# Nanobody variants against the iron transporter FeoA

The surface of bacterial FeoA that this nanobody covers consists of an exposed strand, the loop residues at either end of it, and neighbouring helices. The strand offers backbone hydrogen bonds, while leucines and a methionine form a nonpolar patch with a lysine and a glutamate nearby.

Target sequence: MVNLTEIKEHKSCRIVEIRGGKELIRKLDSLGVRPGVKITKISSHFLKGPVTIHAGCTELALGHGMAKQIIVEG

Starting nanobody: QLQLVESGGGLVQAGGSMRLSCAASGSIAGYEPGWHRQAPGKQRELVAAIRGGSITYDDSVKGRFTISRDNTKNTVYLQMNSLKVEDTAVYYCARSEIDGNIYARHWGQGTQVTVSS

Structure prediction before any mutation:
Amino acid sequence: MVNLTEIKEHKSCRIVEIRGGKELIRKLDSLGVRPGVKITKISSHFLKGPVTIHAGCTELALGHGMAKQIIVEG
Amino acid sequence: QLQLVESGGGLVQAGGSMRLSCAASGSIAGYEPGWHRQAPGKQRELVAAIRGGSITYDDSVKGRFTISRDNTKNTVYLQMNSLKVEDTAVYYCARSEIDGNIYARHWGQGTQVTVSS
């Protein structure tokens, strides 16, 4: 298992765990991002920039530190 | 989770009119509505958006298209008049939000608009 910053662009995977605080977990859940959900990584910045993913019909841009808290099958 | 459903598309002759609707399945508080379109072989482009009480239109639709919303029905509309063949595209509604370090944009499934000459 790896975090979201460690997977390649255009790879699809399932979320295993979100390791942030409860506010982060609640916010991501409200956007449809929770354990068991399939996401696709669209882009990441070479120098620890934002990570962009698709989860269903939602596009999300997440800060690098936040992306490290999202654990995926990997 | 916010879900968006477009309706109202179809076939129309050039010079005609059509109204698109976008219904949301949840609260849209804090979201900024918009319409985008994607013609065959082209990238999705902005058509109209409401941001903070201001309305923006792509130059190609100014004076012909009108975006509006009904917050009591969680619905956004696109009134399209004087339609041209060039307006043929799949039309998508969108809702965007920024919350701290998260930018999110929710898309509908799209509705086809075909303008025949």

All structures and outcomes here are computed predictions, with no binding measurements behind them. Residues are numbered sequentially along each chain, not by an antibody scheme.

The starting binder relies mainly on its third complementarity-determining loop, CDR3. Its Asn101, Tyr103 and Arg105, together with framework residue Trp107, form backbone hydrogen bonds with the target's Gly63, Ala61, Glu59 and Cys57, respectively. Each variant is compared with the baseline, the best design so far.

## 1. Aspartate at position 97

The first variant has aspartate in place of the binder's Glu97, which forms a salt bridge with target Lys27. It ranks worse than the start and is set aside. No reliable bound arrangement emerges, so contacts cannot explain why the shorter acid fares poorly.

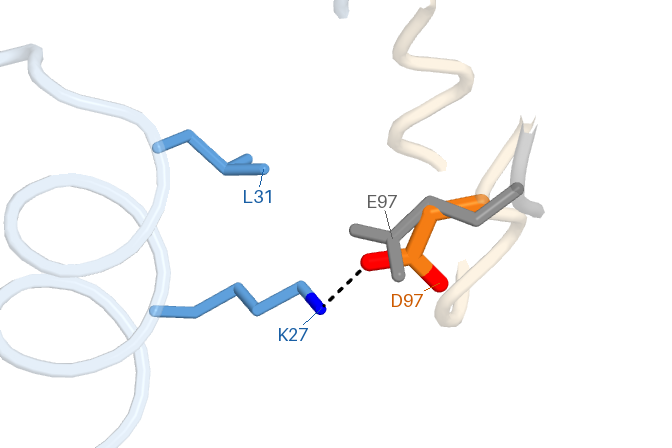
Aspartate (orange) in place of Glu97 (gray), with target Lys27 and Leu31 (blue). Each close-up shows one of several predicted models, with close polar atoms joined by dashes; the text follows the consensus of the predictions, so the two can differ.

## 2. Phenylalanine at position 103

Phenylalanine goes in place of the binder's Tyr103, which rests against target Ala61 and pairs with its backbone. The variant scores above the start and becomes the baseline. Both contacts persist, leaving the gain unexplained, although the site may prefer a ring without a polar hydroxyl.

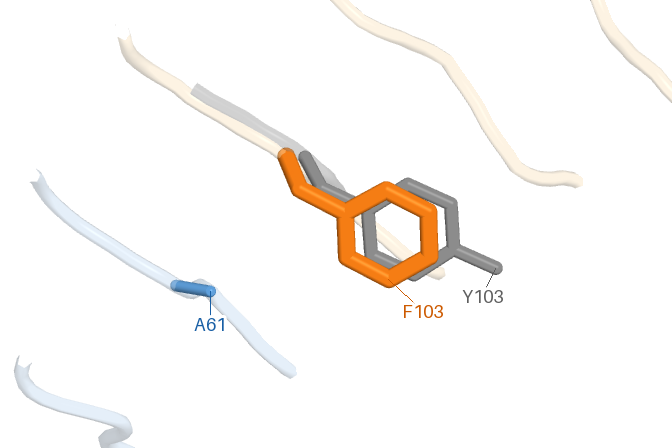
Phenylalanine in place of Tyr103, with target Ala61.

## 3. Isoleucine at position 104

The binder's Ala104 touches Leu31 on a target helix. With isoleucine in its place, the design ranks about level, and the baseline stays. The larger side chain also reaches target Leu60, and binder Arg105 gains a salt bridge with target Glu59. However, binder Asn101 loses its backbone bond to target Gly63, so gains and losses may cancel.

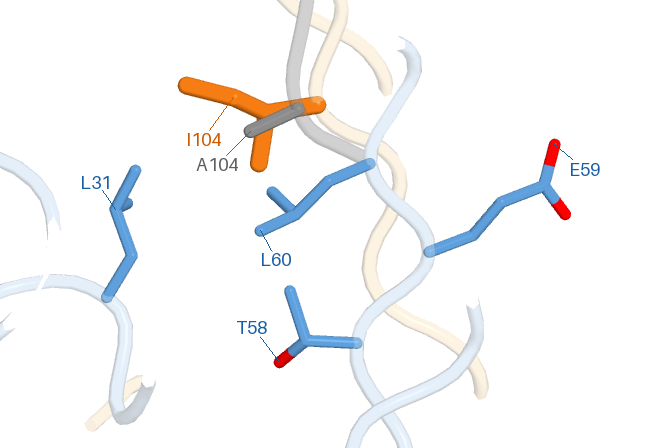
Isoleucine in place of Ala104, with target Leu31 and Leu60.

## 4. Lysine at position 97

Lysine in place of the binder's Glu97 reverses the charge of a residue paired with target Lys27. This variant scores far above the baseline and replaces it.

Lys97 has no lasting contact with FeoA. Elsewhere, binder Ile102 now meets target Lys27, while binder Asn101 loses its bond to target Gly63. The benefit may be indirect, with the loop settling differently against the helix. A salt bridge in a model does not prove that a residue suits its position.

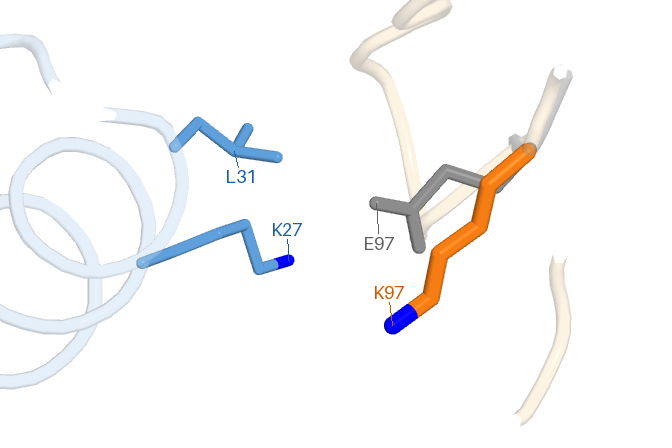
Lysine in place of Glu97, with target Lys27 and Leu31.

## 5. Valine at position 103

This change puts valine in place of the binder's Phe103, which both contacts and hydrogen-bonds to target Ala61. The result ranks worse. The backbone bond survives, and binder Asn101 regains its bond to target Gly63, but the packing against Ala61 disappears. Valine is probably too short to cover the surface that the ring does.

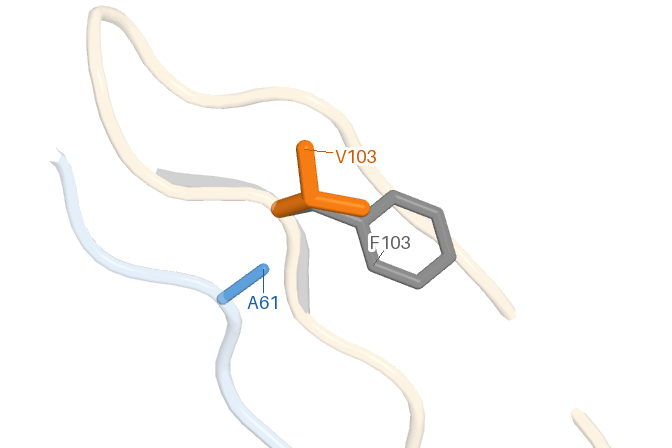
Valine in place of Phe103, with target Ala61.

## 6. Tyrosine at position 106

The binder's His106 lies against target Thr58 and forms a hydrogen bond with it. Tyrosine in its place scores far below the baseline. The new ring still touches Thr58, but the bond is gone, suggesting that histidine positions a polar atom where the longer tyrosine cannot.

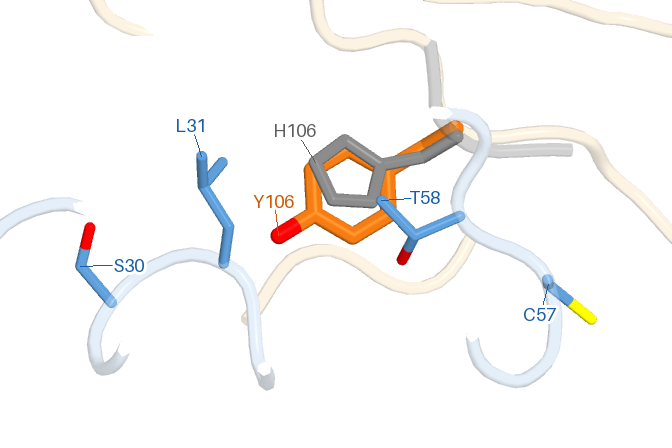
Tyrosine in place of His106, with target Cys57 and Thr58.

## 7. Isoleucine at position 104, alongside Lys97

Isoleucine again goes in place of the binder's Ala104, which touches target Leu31, now in a baseline carrying Lys97. The variant ranks better and is carried forward.

Ile104 spans target Leu31 and Leu60. Binder Arg105 gains contact with target Glu59, while binder Gln1 leaves target Gly32. Fuller nonpolar packing probably helps, and since only residue 97 differs from variant 3, the benefit appears to depend on that background.

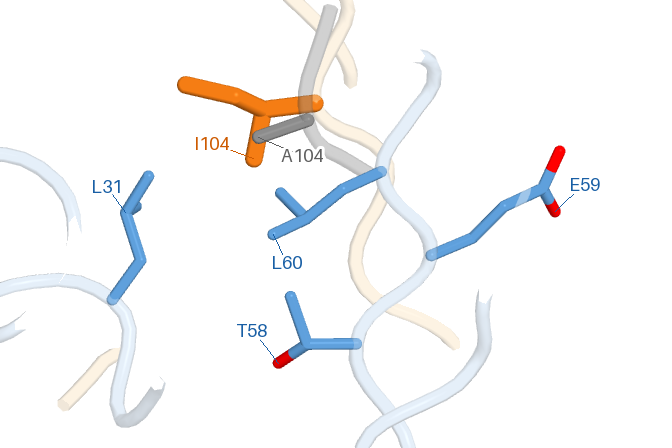
Isoleucine in place of Ala104, with target Leu31, Glu59 and Leu60.

## 8. Serine at position 99

Serine stands in place of the binder's Asp99, which lies against target Lys27 and forms a salt bridge with it. The ranking is essentially unchanged, and aspartate is retained. Serine makes a hydrogen bond to the same lysine, so a neutral polar partner may be enough here.

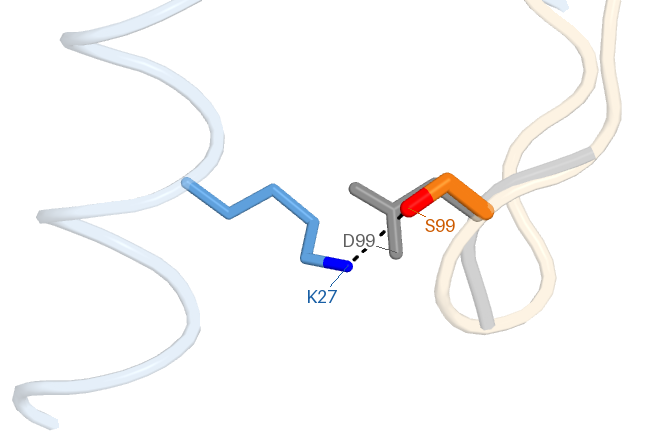
Serine in place of Asp99, with target Lys27.

## 9. Aspartate at position 101

In this baseline, the binder's Asn101 only grazes target Ala61, Gly63 and Met66. Aspartate in its place scores about the same and is not adopted. Its contacts are equally faint, probably leaving the added charge little to act on.

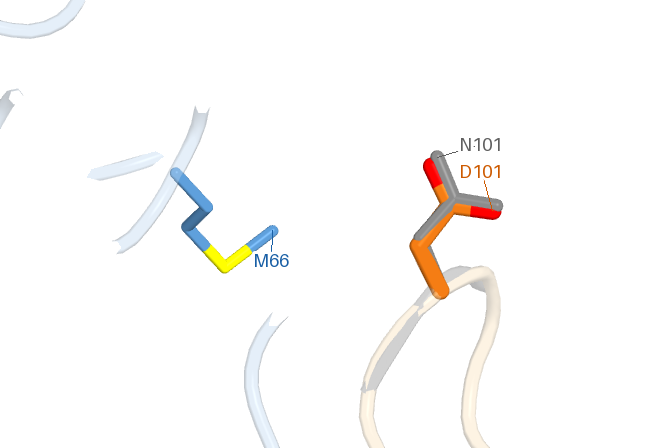
Aspartate in place of Asn101, with target Met66.

## 10. Leucine at position 104

Leucine in place of the binder's Ile104 moves the branch point of the side chain touching target Leu31 and Leu60. The variant ranks far worse. Both contacts remain, and binder Ile102 also reaches Leu31, so the contacts alone do not account for the drop. Isoleucine branches next to the backbone, which may fit the space better or favor an extended strand.

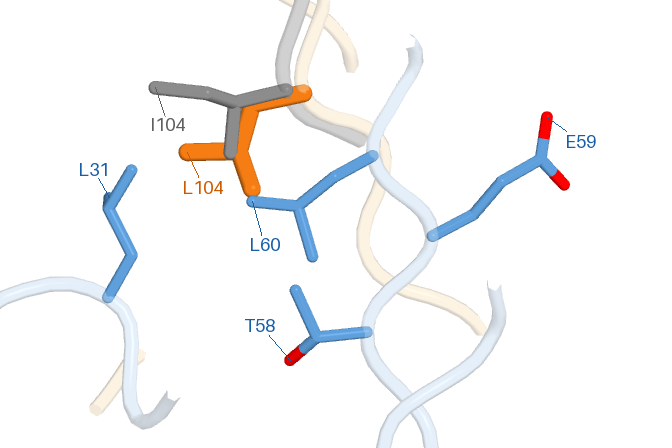
Leucine in place of Ile104, with target Leu31 and Leu60.

## 11. Leucine at position 103

Here leucine goes in place of the binder's Phe103, the partner of target Ala61. It scores below the baseline. Leucine preserves both the packing and the backbone bond, but binder Arg105 no longer lies closely against target Glu59. A flat ring may support this stretch of the interface better than a branched aliphatic group.

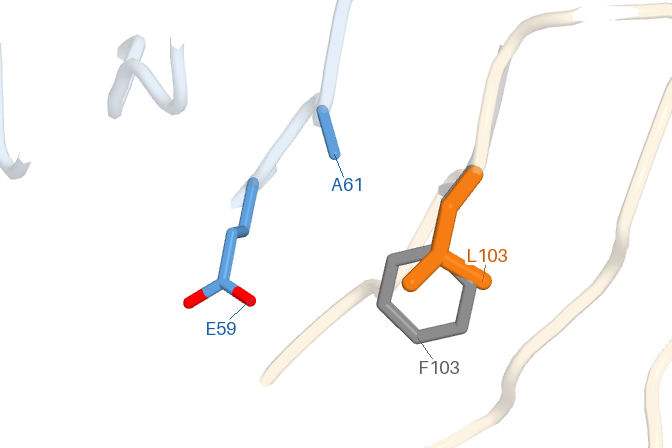
Leucine in place of Phe103, with target Glu59 and Ala61.

## 12. Valine at position 105

The binder's Arg105 engages target Glu59 through a backbone hydrogen bond, close packing and a salt bridge. With valine in its place, the design scores far below the baseline. Only the backbone bond remains, which suggests that arginine's reach and positive charge add much to the strand pairing.

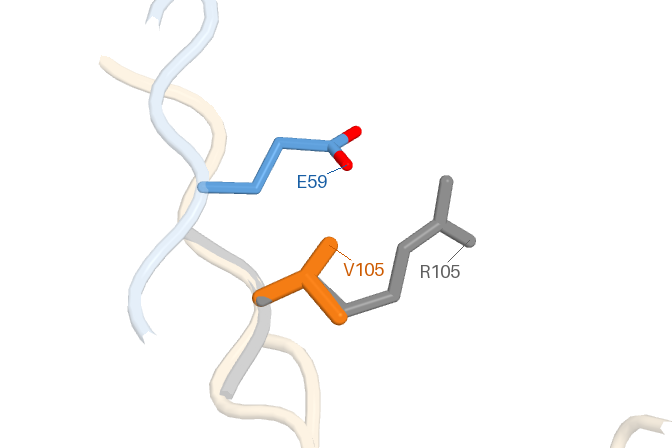
Valine in place of Arg105, with target Glu59.

## 13. Phenylalanine at position 104

Phenylalanine in place of the binder's Ile104 brings a ring to the position touching target Leu31 and Leu60. This ranks far worse, and the binder cannot be placed with confidence. The ring may be too bulky for the space, though there are no dependable contacts to confirm it.

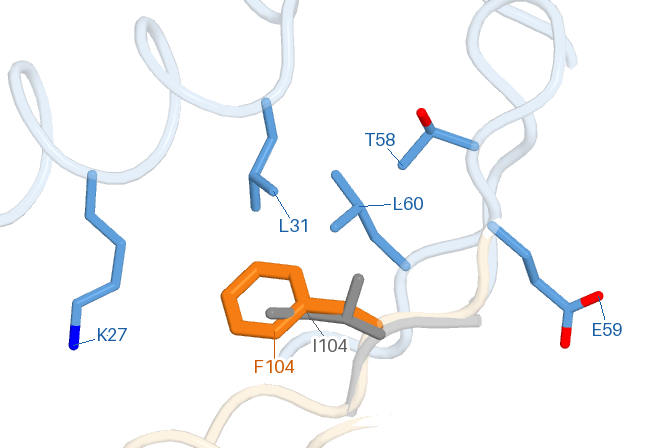
Phenylalanine in place of Ile104, with target Lys27, Leu31 and Leu60.

## 14. Leucine at position 99

The change is leucine in place of the binder's Asp99, the salt-bridge partner of target Lys27. The variant scores below the baseline. Leucine touches target Lys27 and Leu31, and binder Ile102 also gains Leu31, but the salt bridge is lost. Given that serine is tolerated, the likely cost is leaving the lysine without a polar partner here.

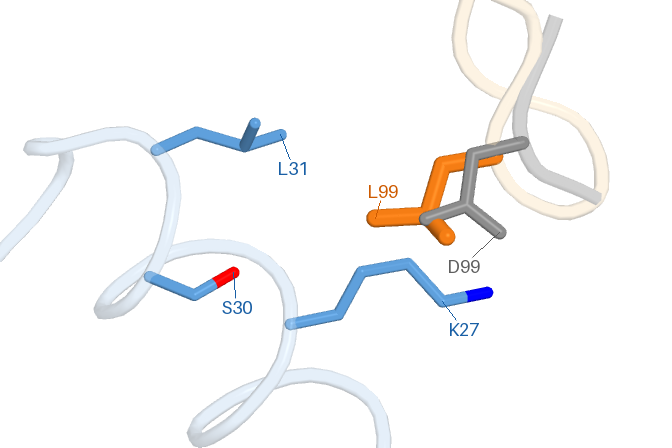
Leucine in place of Asp99, with target Lys27, Ser30 and Leu31.

## 15. Leucine at position 98

The binder's Ile98 makes no consistent contact with FeoA. Leucine in its place ranks on a par with the baseline, which is kept. The new residue also stays clear of the target, probably explaining why this exchange matters so much less than at position 104.

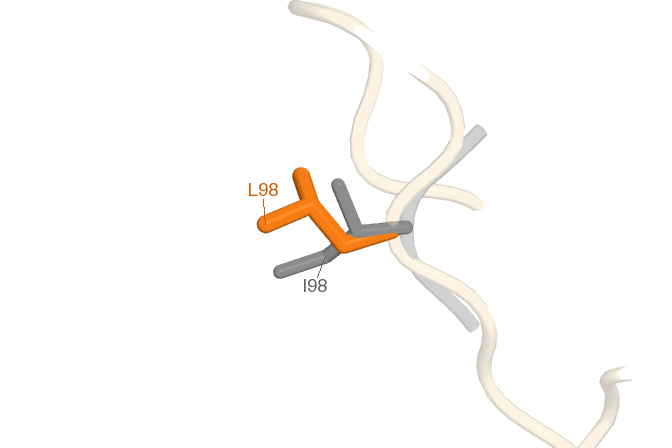
Leucine in place of Ile98, with no target residue near enough to show.

## 16. Tryptophan at position 102

Tryptophan goes in place of the binder's Ile102, which nestles among target Lys27, Leu60, Leu62 and Met66. The design ranks far worse. The ring adds target Leu24 and Leu28 but loses Leu60, and binder Asp99 loses its packing against Lys27. Although tryptophan reaches further, its bulk probably disturbs the loop's fit.

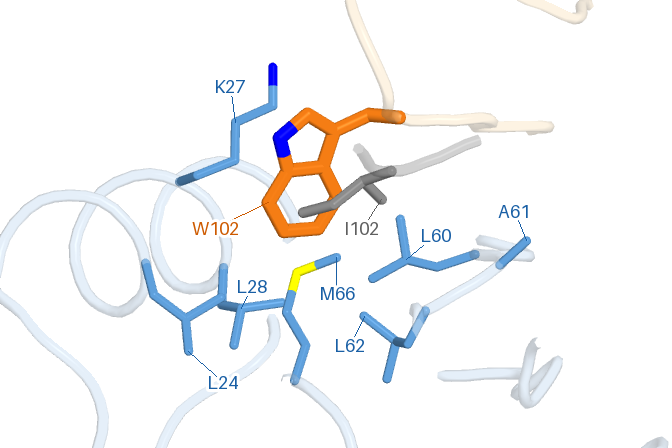
Tryptophan in place of Ile102, with target Leu24, Lys27, Leu28, Leu60, Leu62 and Met66.

## 17. Tyrosine at position 104

This variant carries tyrosine in place of the binder's Ile104, beside target Leu31 and Leu60. It scores far below the baseline and yields no trustworthy arrangement of the complex. As with phenylalanine, crowding is a plausible cause, and the hydroxyl may be costly to bury.

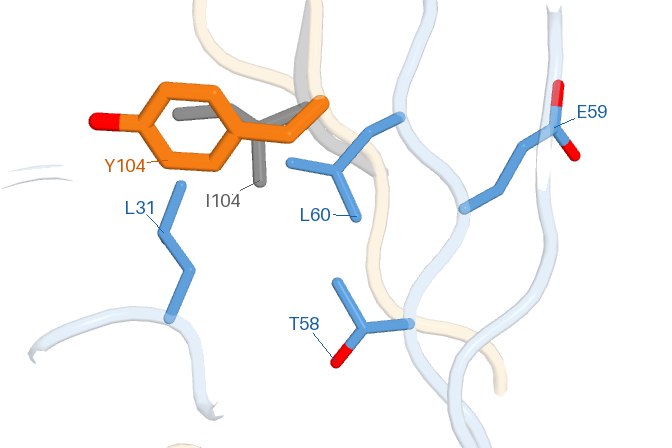
Tyrosine in place of Ile104, with target Leu31 and Leu60.

## 18. Arginine at position 104

Arginine in place of the binder's Ile104 puts a long, charged side chain at the contact with target Leu31 and Leu60. The variant ranks far worse, and its position on FeoA is uncertain. The two leucines presumably offer nothing to compensate for stripping water from the charge.

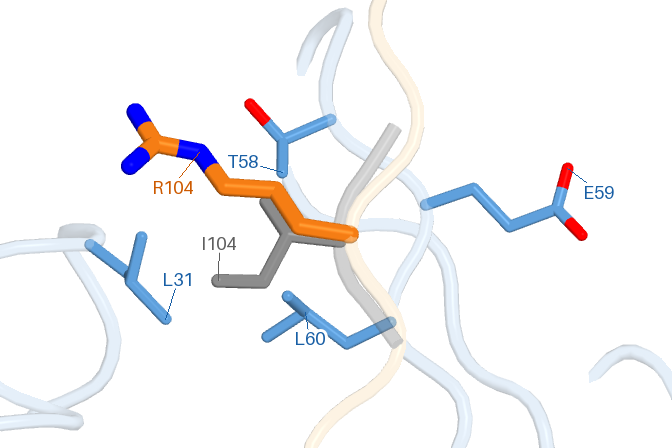
Arginine in place of Ile104, with target Leu31, Glu59 and Leu60.

## The resulting design

Variant 7 is the best overall, with lysine in place of the binder's Glu97, phenylalanine in place of Tyr103 and isoleucine in place of Ala104. It ranks far better than the start, and its interface is predicted with moderate confidence.

Final nanobody: QLQLVESGGGLVQAGGSMRLSCAASGSIAGYEPGWHRQAPGKQRELVAAIRGGSITYDDSVKGRFTISRDNTKNTVYLQMNSLKVEDTAVYYCARSKIDGNIFIRHWGQGTQVTVSS

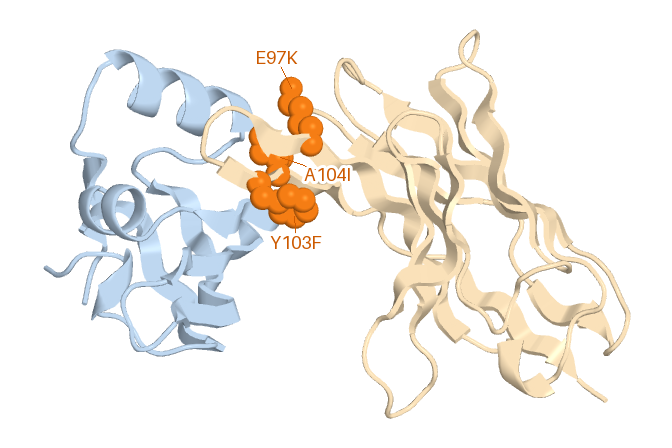
The final complex, with FeoA pale blue, the binder pale orange and the side chains that differ from the start as orange spheres.

## What FeoA wants from a binder

The predictions favor an extended segment whose backbone pairs with the target strand, joining binder positions 103, 105 and 107 to target Ala61, Glu59 and Cys57. Along it, they prefer phenylalanine at 103 against target Ala61, arginine at 105 for target Glu59, and histidine at 106 to hydrogen-bond with target Thr58.

The nonpolar patch is best served by two binder isoleucines: Ile102 against target Lys27, Leu60, Leu62 and Met66, and Ile104 against target Leu31 and Leu60. Binder position 99 does best with a polar partner for target Lys27, either aspartate or serine. At binder position 97, lysine is favored over either acid despite making no lasting contact, while 98 and 101 tolerate the conservative changes tried.

In the binder, the predictions argue against tryptophan at 102, aliphatic residues at 103, and leucine, aromatic rings or arginine at 104. They also disfavor giving up the polar interactions at 99, 105 and 106.